Scientist: The target is the abasic site processing protein from Gemmatimonadota: MCGRFGLSRPEKLKLERFGIIALPEETHPRFNIAPGTDVLVVRERKGEREAITLRWGLVPWWADDVAVGARMANARSDTAFTKPAFRDPMRQRRCLIPADVFYEWQAIPGERRKQPYAVGLRSREPFALGGIWDFWRPKEGGEGIATFAILTTEPNVLLSPIHDRMPVIVPADRFLTWLDARTPEPEVKELVQPFPSELMEAWFISPRVNKADEDDAGLLEPEAPASPRAEQLELG

The starting design is a 76-residue minibinder: MTKEEKRLKFQVFIHYYRLMLALAELRALIEAFKQGKGNSKKGKKKFRKTLKEIKYFSKQMLEYAKELEKARRKNQ

Here is the predicted structure of the unmutated complex.
Amino acid sequence: MCGRFGLSRPEKLKLERFGIIALPEETHPRFNIAPGTDVLVVRERKGEREAITLRWGLVPWWADDVAVGARMANARSDTAFTKPAFRDPMRQRRCLIPADVFYEWQAIPGERRKQPYAVGLRSREPFALGGIWDFWRPKEGGEGIATFAILTTEPNVLLSPIHDRMPVIVPADRFLTWLDARTPEPEVKELVQPFPSELMEAWFISPRVNKADEDDAGLLEPEAPASPRAEQLELG
Amino acid sequence: MTKEEKRLKFQVFIHYYRLMLALAELRALIEAFKQGKGNSKKGKKKFRKTLKEIKYFSKQMLEYAKELEKARRKNQ
Repeated sequence: MCGRFGLSRPEKLKLERFGIIALPEETHPRFNIAPGTDVLVVRERKGEREAITLRWGLVPWWADDVAVGARMANARSDTAFTKPAFRDPMRQRRCLIPADVFYEWQAIPGERRKQPYAVGLRSREPFALGGIWDFWRPKEGGEGIATFAILTTEPNVLLSPIHDRMPVIVPADRFLTWLDARTPEPEVKELVQPFPSELMEAWFISPRVNKADEDDAGLLEPEAPASPRAEQLELG
Repeated sequence: MTKEEKRLKFQVFIHYYRLMLALAELRALIEAFKQGKGNSKKGKKKFRKTLKEIKYFSKQMLEYAKELEKARRKNQ
């Protein structure tokens, strides 16, 4: 599950790659974005791209209860084309979630505590997670809510020792193709493939990230490996 | 030690550790194959995955080690 990420440098976004000219006025650095929060998203509506905030946790338009979104933060790309909650969004309502880091927790055999990693591009440039969105309205009327899920895929070789899934990362030269609802399904299936490991880097970070209300730049600081095995392999 | 040297050292260690684990897995797969096991579809897939990991982690470890050596010379 991809359950945490950050956009620490929103000013570094290359807006033209997304087909937009401005970010929302309230946009600010975030270091520990969690499900159930409002998140910067880029989507296409009526042939135009827009940057707005959506709630993380997809609520299908046909759902009886908005609460189902608490269980729908991620959608597996290998089943998203067929699952009722995801198939229509996958065909018609794809989106991009700007990020410059995501976090994964490695389960370690025989240990209760998981090892958190930060993951990003080696360049430290921003990237975009592939997502899907929907719009739900209460039956009684009133304000609806736009929500999204992050797509997941098989881990690449960098991520596979850490976790059994990774987020879909859309190549920057394919952002507009991803957003365009007319893009044929085979091409969309190409874009959900695991991102190249050699462009990415992962590092150990403090378990402070476990608390979703921690939200400062210090969360990104690399820490020494805690494993005695890693210390035994010291070079030099 | 500079921040850059520390980052590179950590990356060398992480990739070396992963390489060692993948080599241990390869050894186990070879032993299973000697015993007439591991020739299943799943066993062949695991073997290919393990070889891909060895190739990746060894290459990355060496690239990070070269960067670390370069960074150490700049700071002497």

Where does it sit?

Colleague: Binder helix 1 lies across target E201 to F204 and the target's C-terminal tail. Helix 2 covers target V157 to P161, S197 and R122. Every structure and binding verdict here comes from prediction, not measurement.

Scientist: What happens in the trial of R7N/F10E?

Colleague: Predicted affinity decreases, so the starting design stays. In helix 1, R7 originally forms a salt bridge with target E201, and F10 rests on target P222, E223 and A224. Losing the positive charge and the ring may both hurt, but the variant cannot be placed reliably, so its contacts are unknown.

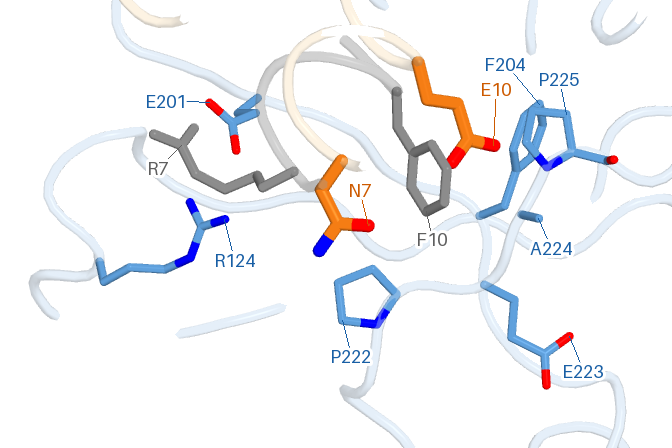
R7N/F10E is overlaid on the earlier pose near target E201 and P222, with old side chains gray, new ones orange and target residues blue. Only one of the repeated predictions is pictured each time, with dashes for its possible hydrogen bonds; only those that persist from model to model count as bonds in the text.

Scientist: And Y17T/K52W/Q60Y?

Colleague: It scores below the starting design and is dropped. Beforehand, binder Y17 lies against target L233, K52 grazes target V157, and Q60 hydrogen-bonds to target R122. The variant's position is uncertain, leaving no new contacts to explain the loss.

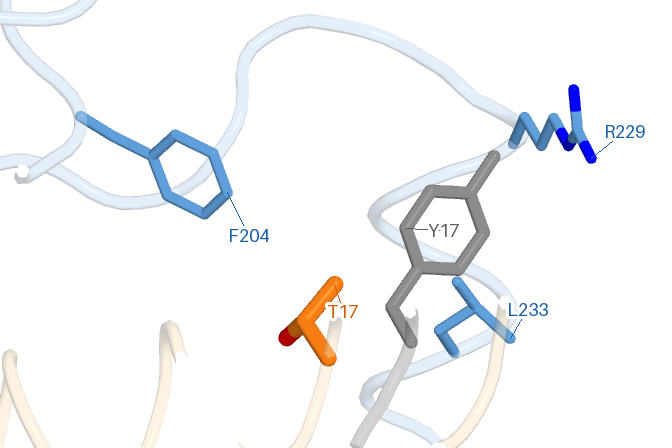
Y17T is shown with target F204, R229 and L233.

Scientist: How does F10H/F13Y/E53Q fare?

Colleague: It is predicted to bind more weakly, and is set aside. It adds polarity to two rings that lie against the target's tail and neutralizes binder E53, which hydrogen-bonds to target S160. No dependable pose emerges, and no single edit can be blamed.

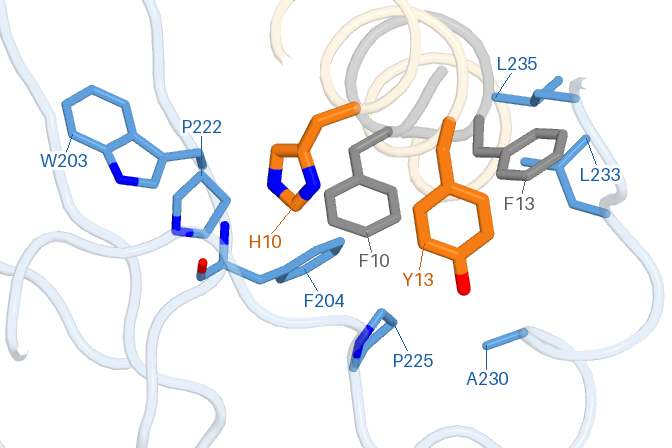
F10H and F13Y appear near target F204, P222 and L233.

Scientist: What about Y16I/Y56F?

Colleague: Predicted affinity increases, making this the best design so far. In helix 2, F56 keeps the tyrosine's packing against target V157, L158 and S197 but gives up its hydrogen bond to the S197 backbone. That suggests the hydroxyl is dispensable on this partly hydrophobic patch. Binder position 16 has no lasting target contact either way, though it could contribute indirectly.

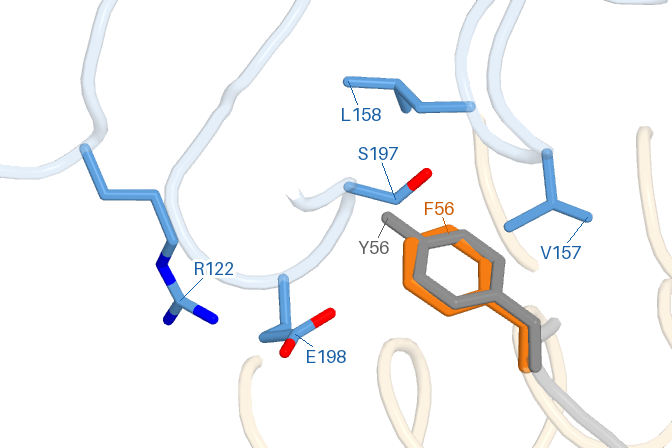
Y56F is shown beside target V157, L158 and S197.

Scientist: From there, what does E53Q/F56Y/E63V do?

Colleague: It is predicted to be neutral and is not kept. Binder Q53 gains a hydrogen bond to target S160, and Y56 bonds to target R122 and the S197 backbone. However, valine removes binder E63's salt bridge with R122, so gains and losses may cancel.

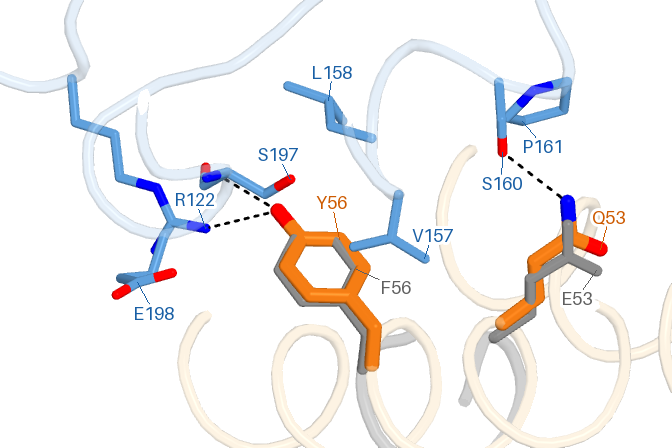
F56Y and E53Q appear with target R122, S160 and S197.

Scientist: And E25M/K46Q?

Colleague: Predicted affinity is about the same, so the best design so far stands. Neither position engages the target steadily, before or after. Helix 1 contacts shift around target P225 and P228 without evident benefit.

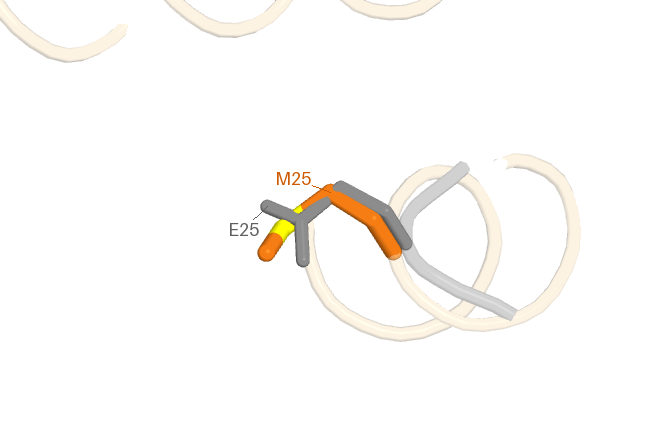
E25M is shown with no target residue close enough to draw.

Scientist: What comes of Y17N/R18S?

Colleague: It scores about level with the best design so far and is not adopted. Binder Y17 leans on target R229 and L233, while R18 hydrogen-bonds to target Q106 and Y117 and touches P161. Their shorter replacements hardly reach the target. New packing by binder I14 and F57 may compensate.

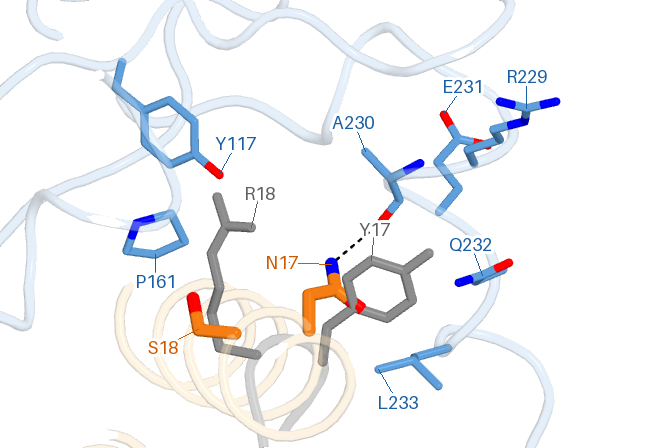
Y17N/R18S is shown near target Y117, P161, R229 and L233.

Scientist: How about I14E/L21I/E53R?

Colleague: This trial is predicted to be deleterious, and its edits are discarded. Binder position 14 trades packing against target F204 for a hydrogen bond to target Y117 and a salt bridge with R229. Those may not repay the cost of stripping water from a carboxylate. Binder position 53 still touches target V157, and position 21 stays out of steady contact.

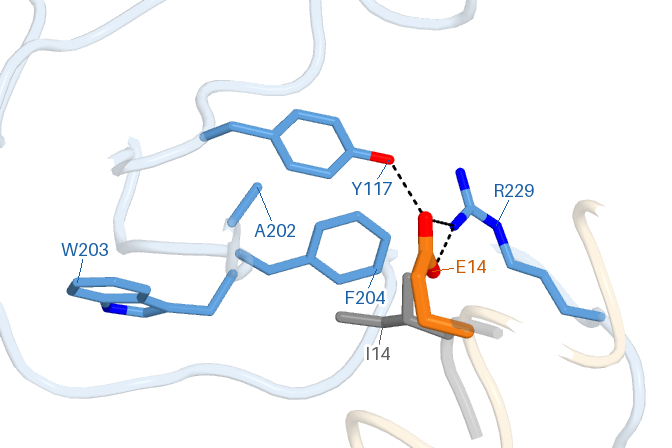
I14E appears among target Y117, F204 and R229.

Scientist: What does R18H/L21H/F56W give?

Colleague: Predicted affinity is much higher, and this becomes the best design so far. Binder H18 loses arginine's bond to target Q106, but keeps the Y117 hydrogen bond and P161 contact while adding packing against Y117. Binder W56 covers target V157, S197 and E198, and neighboring F57 picks up target L158. Binder position 21 still has no steady partner. The new rings at 18 and 56 plausibly fit more snugly, though their contributions cannot be separated.

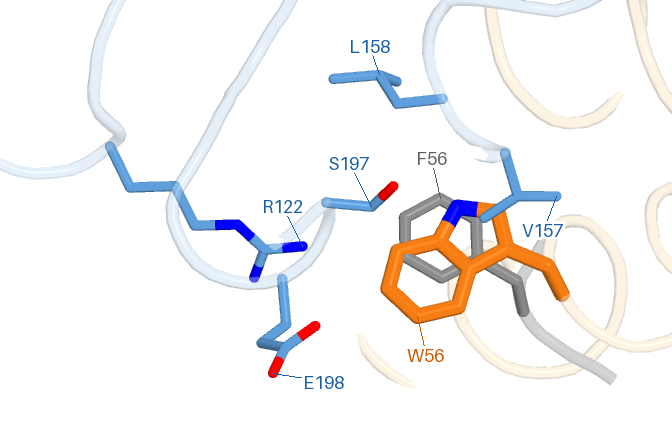
F56W is shown with target V157, L158, S197 and E198.

Scientist: And F10H/I14L/H21Q on that background?

Colleague: It is predicted to bind more tightly, so all three edits carry forward. Where binder F10 touches target P222 and E223, H10 meets W203, F204 and P222 and hydrogen-bonds to the F204 backbone. Binder L14 retains target W203 and F204 and adds Y117 and A202, while Q21 gains a hydrogen bond to target Q106. Helix 1 seems better seated on these strands. F10H also belongs to an earlier losing combination, so the accompanying residues appear to matter.

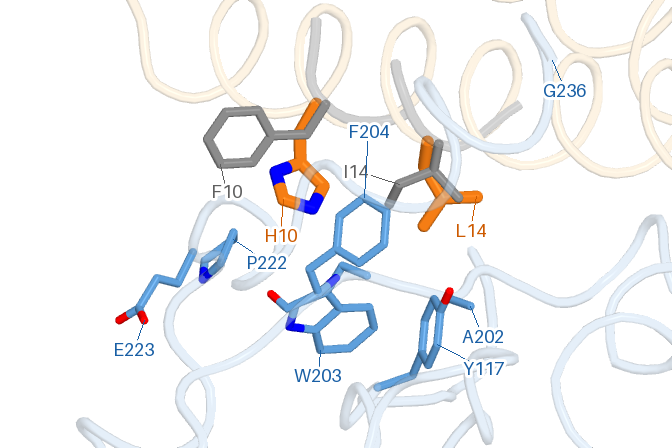
I14L and F10H appear beside target Y117, W203, F204 and P222.

Scientist: What is the effect of Q11N/F13V/R27E?

Colleague: Predicted affinity is lower, so these edits are left behind. Binder Q11 lies against target E201 and hydrogen-bonds to the A202 backbone, a bond that asparagine, one methylene shorter, loses. Binder position 13 leaves target F204 and P225 for E234, and position 27 has no stable contact in either form. Lost reach is a likely cause.

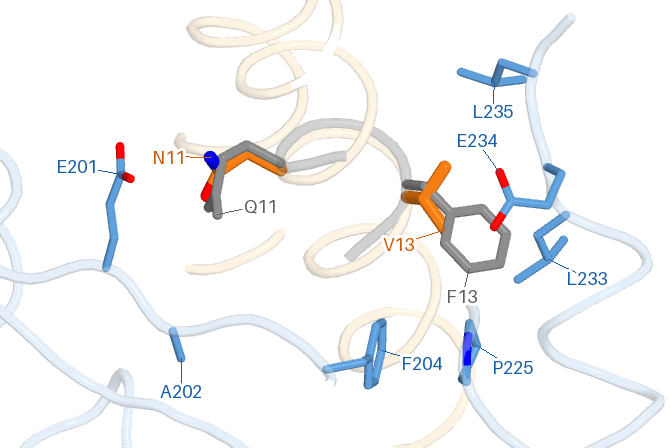
F13V and Q11N are shown with target E201, A202, F204, P225 and E234.

Scientist: What about A24N/A28Q/K46Q?

Colleague: Predicted affinity is essentially unchanged, and the edits are not retained. None of these binder side chains, old or new, holds a target contact, which fits the result.

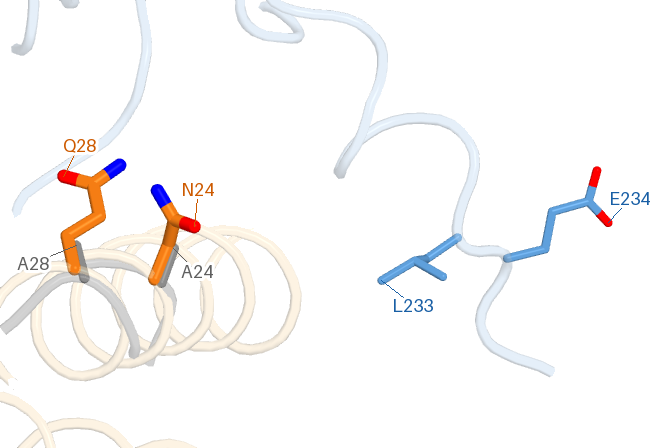
A24N and A28Q appear with target L233 and E234.

Scientist: How does R7E/Q11H do?

Colleague: It scores far below the best design so far, which stays. Reversing the charge at binder position 7 swaps a salt bridge with target E201 for one with R124. Binder H11 still touches E201 but lacks the bond to the target A202 backbone, and binder Y64 loses its hydrogen bond to E201. The new bridge apparently cannot replace that polar network.

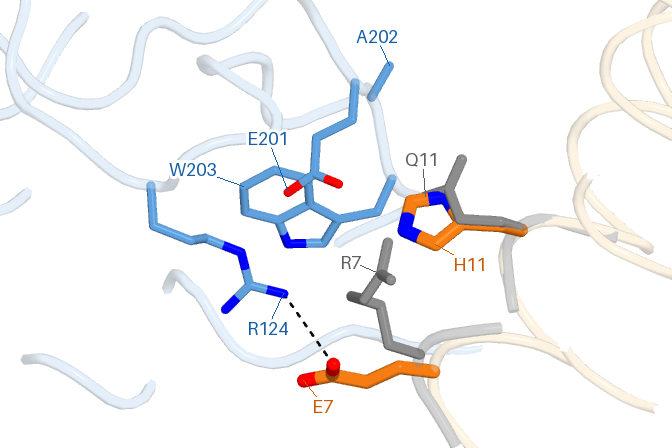
R7E/Q11H is shown near target R124, E201 and A202.

Scientist: And H18Y/R27N/E53M?

Colleague: Predicted affinity decreases sharply, and the variant is dropped. Binder Y18 adds packing against target I162 but loses histidine's hydrogen bond to Y117. Binder M53 keeps target P161 but loses glutamate's bond and packing with S160. Binder position 27 remains unengaged. Extra nonpolar contact seems a poor substitute for those bonds here.

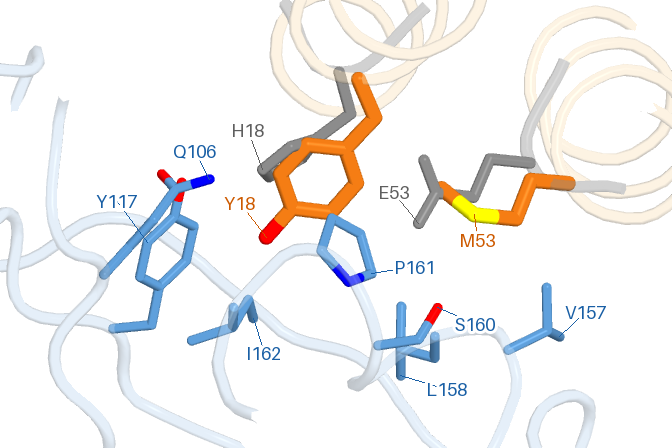
H18Y and E53M appear beside target Y117, S160, P161 and I162.

Scientist: What happens with Y17T/K49Y/W56L?

Colleague: It is predicted to bind far more weakly and is not kept. Binder Y17 rests on target F204 and P225, whereas threonine only brushes F204. Binder L56 keeps tryptophan's partners, target V157 and S197, and adds L158, while Y49 keeps target S160 and adds V157. Binder Q21 also loses its bond to target Q106. The smaller side chains at 17 and 56 may bury too little surface, although shrinking 17 is tolerated in the earlier Y17N/R18S trial.

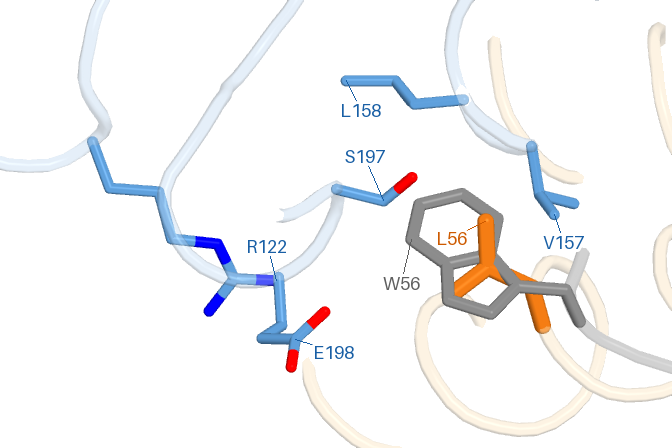
W56L is shown with target V157, L158 and S197.

Scientist: Which design is best overall?

Colleague: The one carrying F10H/I14L/Y16I/R18H/L21Q/Y56W. Its predicted affinity is far above the starting design's, and its interface is confidently modelled. Its sequence is: MTKEEKRLKHQVFLHIYHLMQALAELRALIEAFKQGKGNSKKGKKKFRKTLKEIKWFSKQMLEYAKELEKARRKNQ

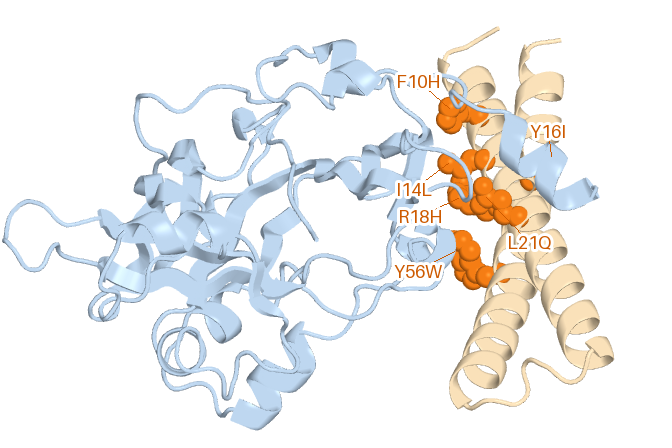
The final complex shows the target in pale blue and the binder in pale orange, with side chains changed from the start as orange spheres.

Scientist: So what does this target want from a binder?

Colleague: The predictions favor close packing supported by well-placed polar groups, though grouped edits make each preference an inference. On helix 1, they favor positive R7 opposite target E201, with H10 and Q11 hydrogen-bonding to the target backbone at F204 and A202. Hydrophobic L14 and aromatic F13 and Y17 surround target F204, while H18 and Q21 bond to target Y117 and Q106.

On helix 2, they favor large aromatics, W56 and F57, over target V157, L158, P161 and S197. Binder E53, Q60 and Y64 supply hydrogen bonds to target S160, R122 and E201, respectively.

They disfavor combinations that put acids at binder positions 7, 10 or 14, shorten 11 and 13, shrink 17 and 56 together, or trade the hydrogen bonds at 18 and 53 for packing alone.